The target was the periplasmic component of a mercuric transport protein from Candidatus Heimdallarchaeota archaeon LC_3.

Target sequence: MLNKKISKFSIFGMNCGNCVRNIRNSLTKIKGIDRVSINFFKKEAEIIFDPKFIQISTITEVINSLGYKGQEIATFELNQ

Starting nanobody, numbered sequentially along the chain: QVQLQESGGGLVQAGGSLRLSCAASGTTLSTYNIGWYRQAPGKERELVAGIIDGTLTLYADSVKGRFTISRDNAKNTVYLQMNSLKPEDTAVYYCAVTTNRFILSADSMSYWGQGTQVTVSS

Every structure and binding effect here was predicted by computation, and none was measured.

## Mutant 1: I103K

When the binder took on I103K in CDR3, its predicted engagement with the target was severely impaired. The isoleucine had rested against target I6, with its backbone hydrogen-bonded to target E46. The lysine mutant could not be placed reliably, perhaps because a charge suited that hydrophobic neighbor poorly.

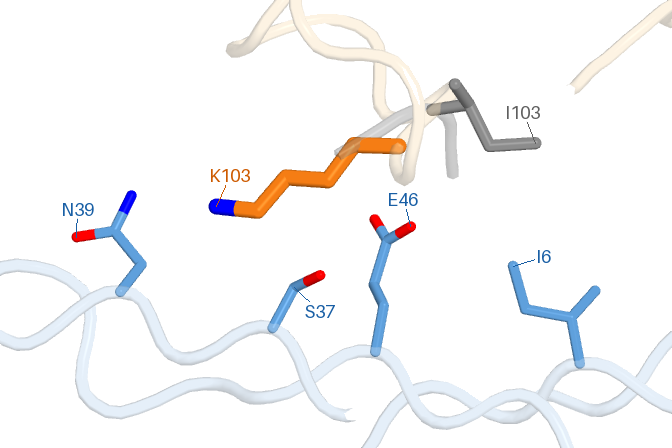
I103K overlaid on the earlier pose near target I6, S37, N39 and E46, with the old side chain gray, the new one orange and target residues blue. The close-ups each come from a single predicted structure, whose polar contacts are dashed; only those that persist from model to model count as bonds in the text.

## Mutant 2: D53F and L58K

For D53F with L58K, both in CDR2, the computed verdict was strongly unfavorable. Binder D53 had formed a salt bridge with target R35, and binder L58 had lain against target F76 and L78. No dependable pose emerged, and either removing the acid or charging the hydrophobic contact could have been responsible.

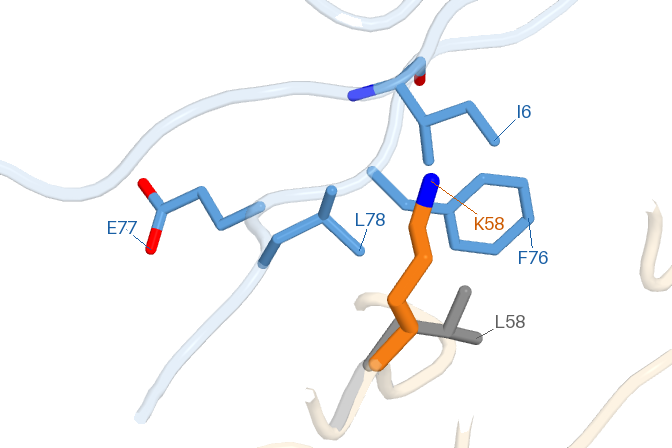
L58K overlaid on the earlier pose near target F76, E77 and L78.

## Mutant 3: F102Y and L104R

The F102Y and L104R mutant was expected to bind far more weakly than the current lead. In CDR3, F102 had covered target S37, I38, N39 and E46, while L104 had nestled among target I6, K8, E46 and F76. The new pose was uncertain. Arginine beside a lysine and hydrophobic groups seemed the harsher change, though it was not tested alone.

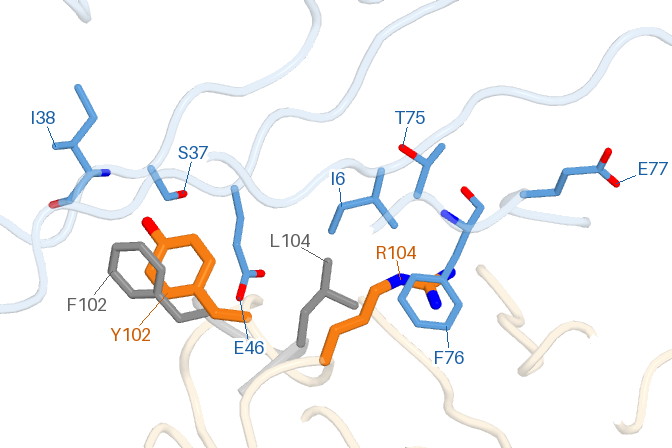
L104R and F102Y overlaid on the earlier pose near target I6, S37, E46 and F76.

## Mutant 4: S108L

According to the model, S108L in CDR3 enhanced binding, and this mutant became the current lead. The serine had no steady partner, whereas leucine reached target N39. Binder S105 also gained hydrogen bonds to target E44 and E46, and binder T57 gained one to target N79. The larger side chain may have helped seat the loop.

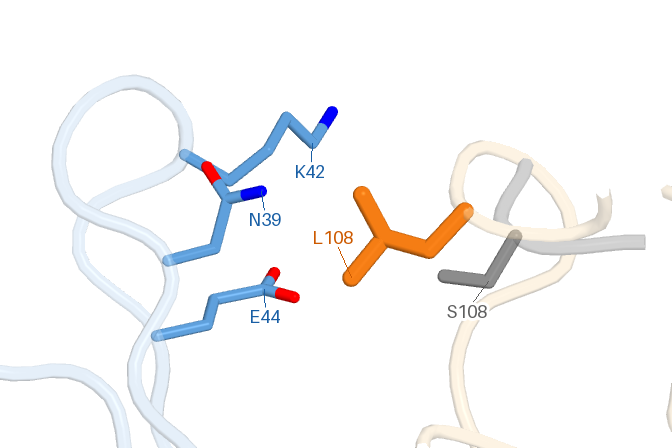
S108L beside target N39, K42 and E44.

## Mutant 5: L104T

The predicted effect of L104T was highly unfavorable. Threonine kept the backbone bond to target E46 and added hydrogen bonds to target K8 and E46, but lost touch with target I6 and S7. Binder S105 and T57 also each lost a backbone bond. Extra polar contacts apparently could not replace leucine's hydrophobic bulk.

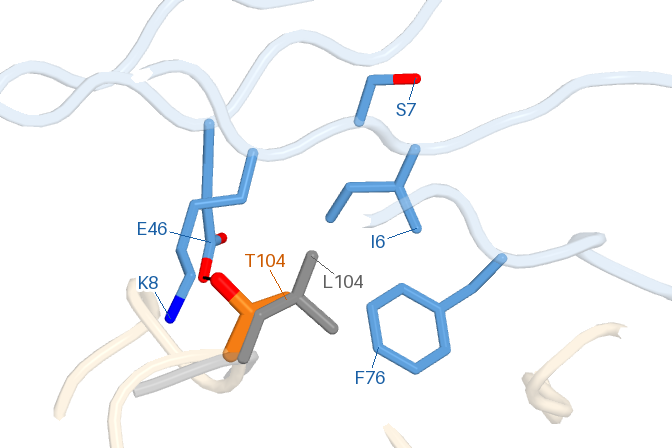
L104T among target I6, S7, K8, E46 and F76.

## Mutant 6: T57H, I103H and L108H

Together, T57H, I103H and L108H were predicted to be a major setback. Binder T57 and I103 had made backbone hydrogen bonds with target N79 and E46, respectively, and binder L108 had touched target N39. With histidines there, the model found no trustworthy arrangement, and the blame could not be divided.

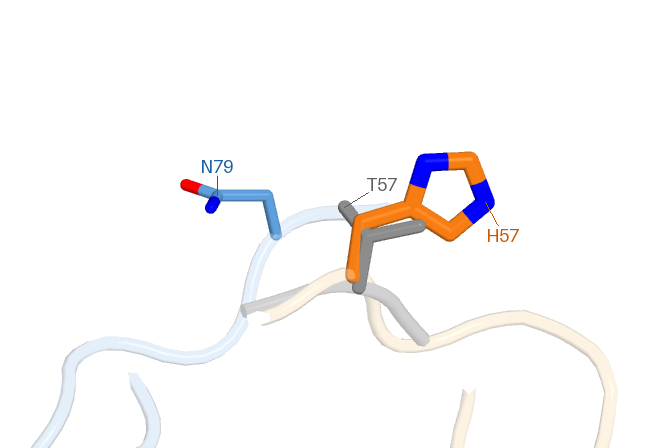
T57H overlaid on the earlier pose beside target N79.

## Mutant 7: T55R, L56Y and T99S

With T55R, L56Y and T99S, modelled engagement improved, and all three were carried into the current lead. In CDR2, position 56 traded contact with target L2 for L78 while keeping Q80. Binder position 55 still only grazed target N79 and Q80, and position 99 in CDR3 had no steady contact either way. The tyrosine ring against a leucine was a plausible, unisolated source of the gain.

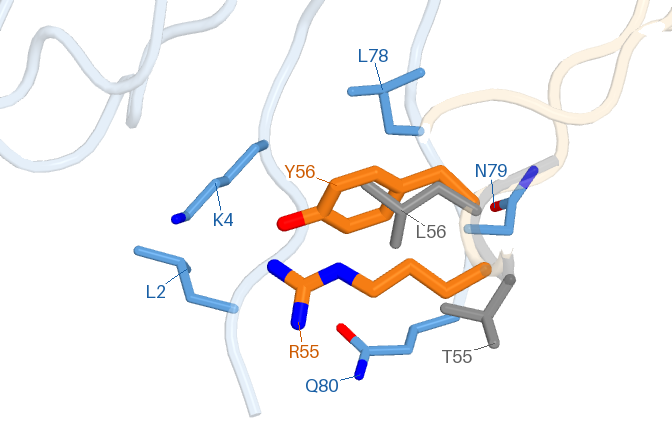
L56Y and T55R near target L2, L78, N79 and Q80.

## Mutant 8: L58Q, L104H and L108T

Looking at L58Q, L104H and L108T, the predicted verdict was heavily unfavorable. Binder L58 and L104 had both leaned on target F76, and binder L108 on target N39. The mutant had no reliable pose, possibly because so much hydrophobic surface turned polar at once.

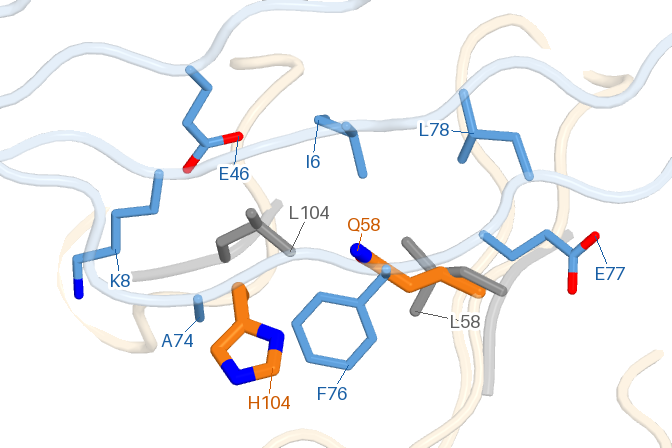
L104H and L58Q overlaid on the earlier pose near target I6, K8, F76 and L78.

## Mutant 9: F102Q

The F102Q mutant was expected to bind on par with the current lead, which stayed in place. Glutamine kept target S37 and E46 but gave up I38 and N39, while binder L104 gained a backbone bond to target K8. This largely polar patch seemed not to require an aromatic ring.

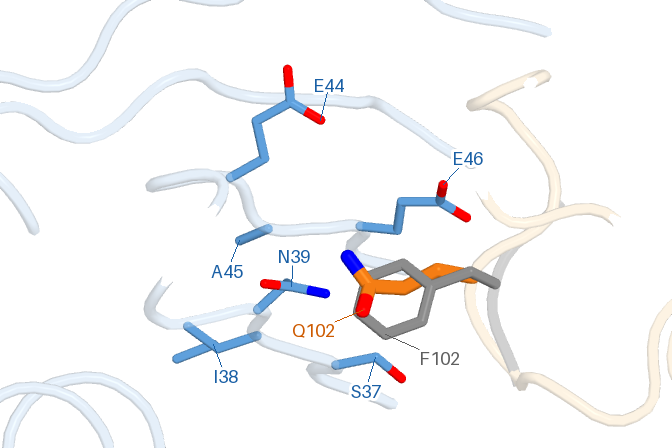
F102Q beside target S37, I38, N39 and E46.

## Mutant 10: F102M and M109Y

The model indicated that F102M with M109Y strengthened binding, and both joined the current lead. Methionine retained the phenylalanine's partners and extended to target E44 and A45, and binder I103 regained contact with target I6. Position 109 in CDR3 had no steady contact before or after. A flexible chain may have followed the target's strands better, but neither change was isolated.

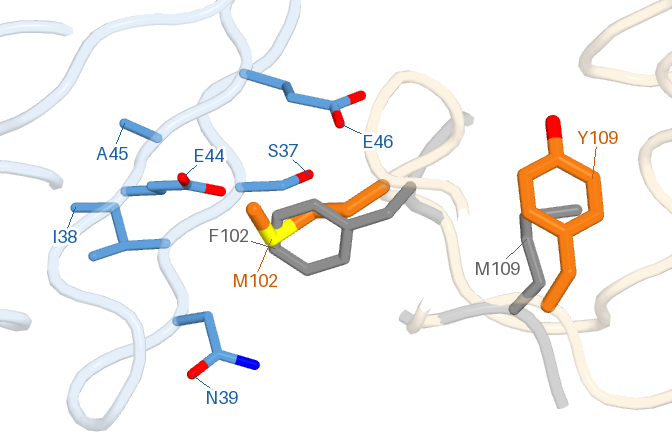
F102M and M109Y, with target S37, I38, N39, E44, A45 and E46.

## Mutant 11: T31I, R55T and M102F

The computed effect of T31I, R55T and M102F was neutral, and they were not kept. Position 31 in CDR1 made no lasting contact, and binder position 55 remained marginal. Phenylalanine lost target E44 and A45, while binder L104 gained a backbone bond to target K8. This cast doubt on whether R55 or M102 had driven the earlier gains.

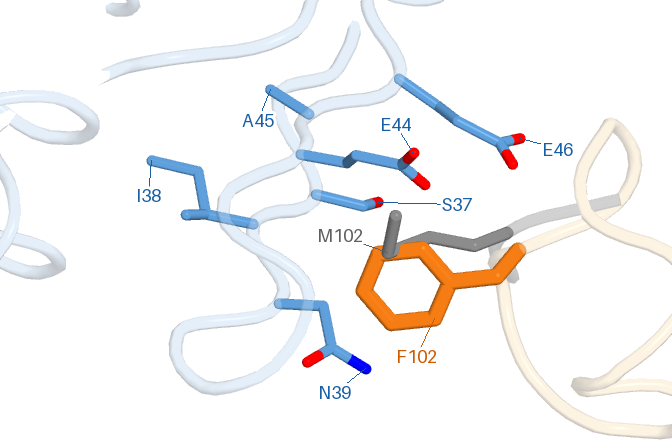
M102F beside target S37, I38, N39, E44, A45 and E46.

## Mutant 12: D107E and L108N

D107E with L108N was predicted to be a wash, leaving the current lead unchanged. The longer CDR3 acid preserved the salt bridge to target K42 but approached the like charge of target E44. Binder L108 had by then settled against target K42, whereas asparagine only brushed target E46. Leucine therefore looked dispensable in this setting.

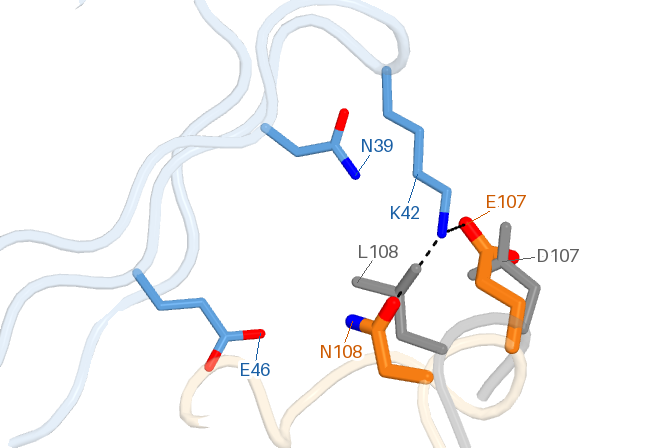
D107E and L108N near target N39, K42 and E46.

## Mutant 13: L104F and L108W

When the binder took on L104F and L108W, its predicted engagement was impaired. Phenylalanine added contact with target S7 and A74, and tryptophan spanned target N39 and K42. However, binder S105 lost its hydrogen bonds to target K8 and E44. The two bulky side chains together may have displaced the loop.

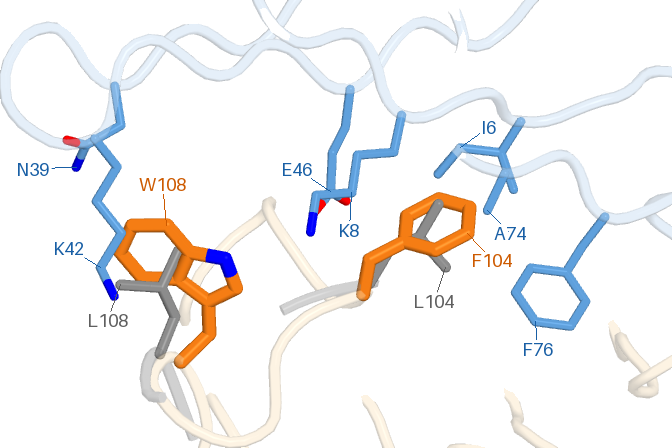
L104F and L108W near target I6, K8, N39, K42, A74 and F76.

## Mutant 14: M102F and L104K

For M102F with L104K, the modelled verdict was sharply unfavorable, and no credible pose was found. Phenylalanine had already been tolerated at binder position 102, so suspicion fell on the lysine. It put a positive charge where leucine had lain against target I6, K8 and F76.

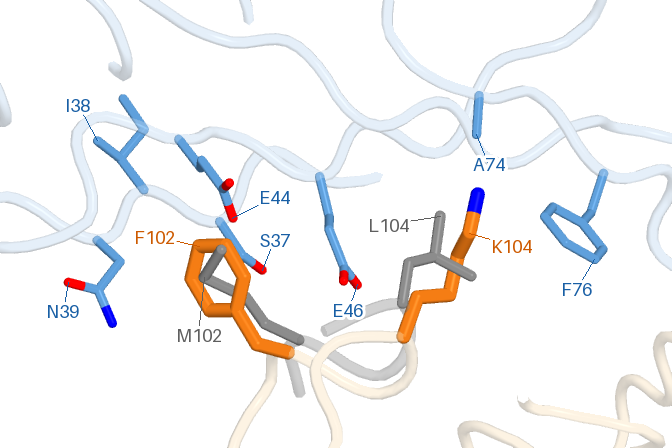
M102F and L104K overlaid on the earlier pose near target S37, N39, E46 and F76.

## Mutant 15: I103R

The I103R mutant was expected to bind much more weakly than the current lead. Arginine kept target I6 and the backbone bond to E46, reached I48 and hydrogen-bonded to S37. It also came close to the positive target R35, with which binder R101 lost contact. As with lysine, positive charge seemed poorly suited here.

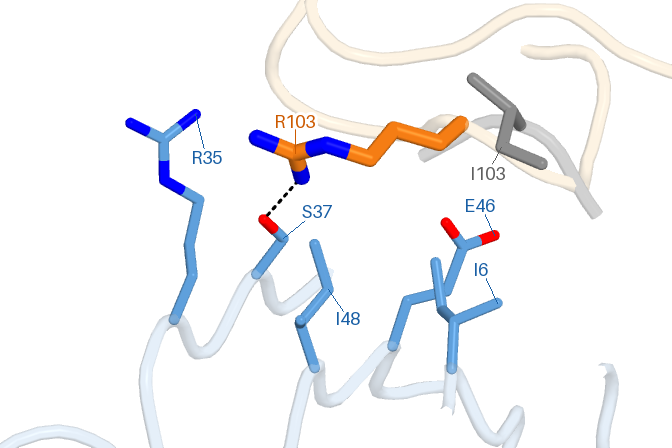
I103R among target I6, R35, S37, E46 and I48.

## Mutant 16: Y56N, L58Y and L104F

By the model's account, Y56N, L58Y and L104F left binding about the same, and they were not adopted. Asparagine only skimmed target L78, N79 and Q80, while Y58 maintained contact with target F76 and L78. F104 additionally reached target S7, A74 and T75, and binder S105 lost its bond to target K8 but kept E44. Phenylalanine thus appeared tolerable at 104, although gains and losses may have cancelled.

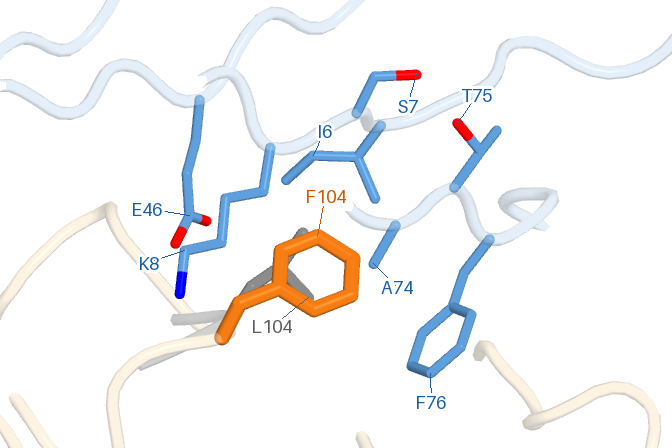
L104F among target I6, S7, K8, E46, A74, T75 and F76.

## What the predictions favored

The best design was mutant 10, carrying T55R, L56Y, T99S, F102M, S108L and M109Y. It had a confidently modelled interface and was predicted to bind far better than the starting nanobody.

Final sequence: QVQLQESGGGLVQAGGSLRLSCAASGTTLSTYNIGWYRQAPGKERELVAGIIDGRYTLYADSVKGRFTISRDNAKNTVYLQMNSLKPEDTAVYYCAVTSNRMILSADLYSYWGQGTQVTVSS

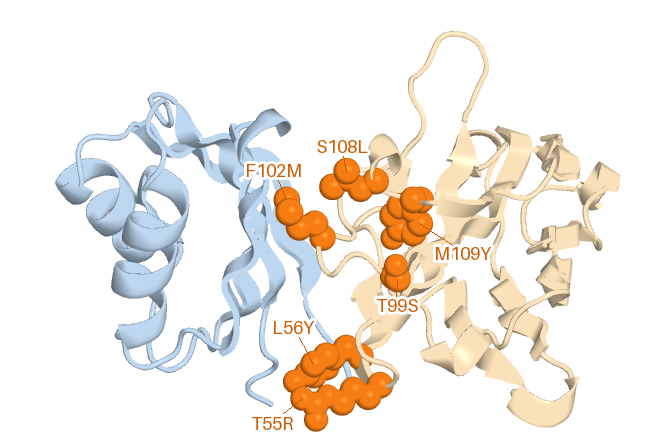
The final complex, with the target pale blue, the binder pale orange and side chains that differ from the start as orange spheres.

The predictions favored a hydrophobic center in CDR3, with binder I103 against target I6, binder L104 between target I6, K8 and F76, and both backbones bonded to target E46. Around it, binder S105 hydrogen-bonded to target K8 and E44, and either acid at 107 paired with target K42. Binder position 102 accepted methionine, phenylalanine or glutamine. At 108, leucine improved on serine, though asparagine was tolerated alongside D107E.

In CDR2, the favored designs held leucine or tyrosine at 58 against target F76 and L78, and the T57 backbone against target N79. They also retained salt bridges from binder D53 to target R35 and from framework K64 to target E77, though neither was tested alone.

The clearest things to avoid were positive charge at binder position 103 and charged or polar side chains at 104. Lysine or glutamine at 58 and paired bulky rings at 104 and 108 were also suspect. Additional contacts did not by themselves improve predicted binding when the hydrophobic center was disturbed.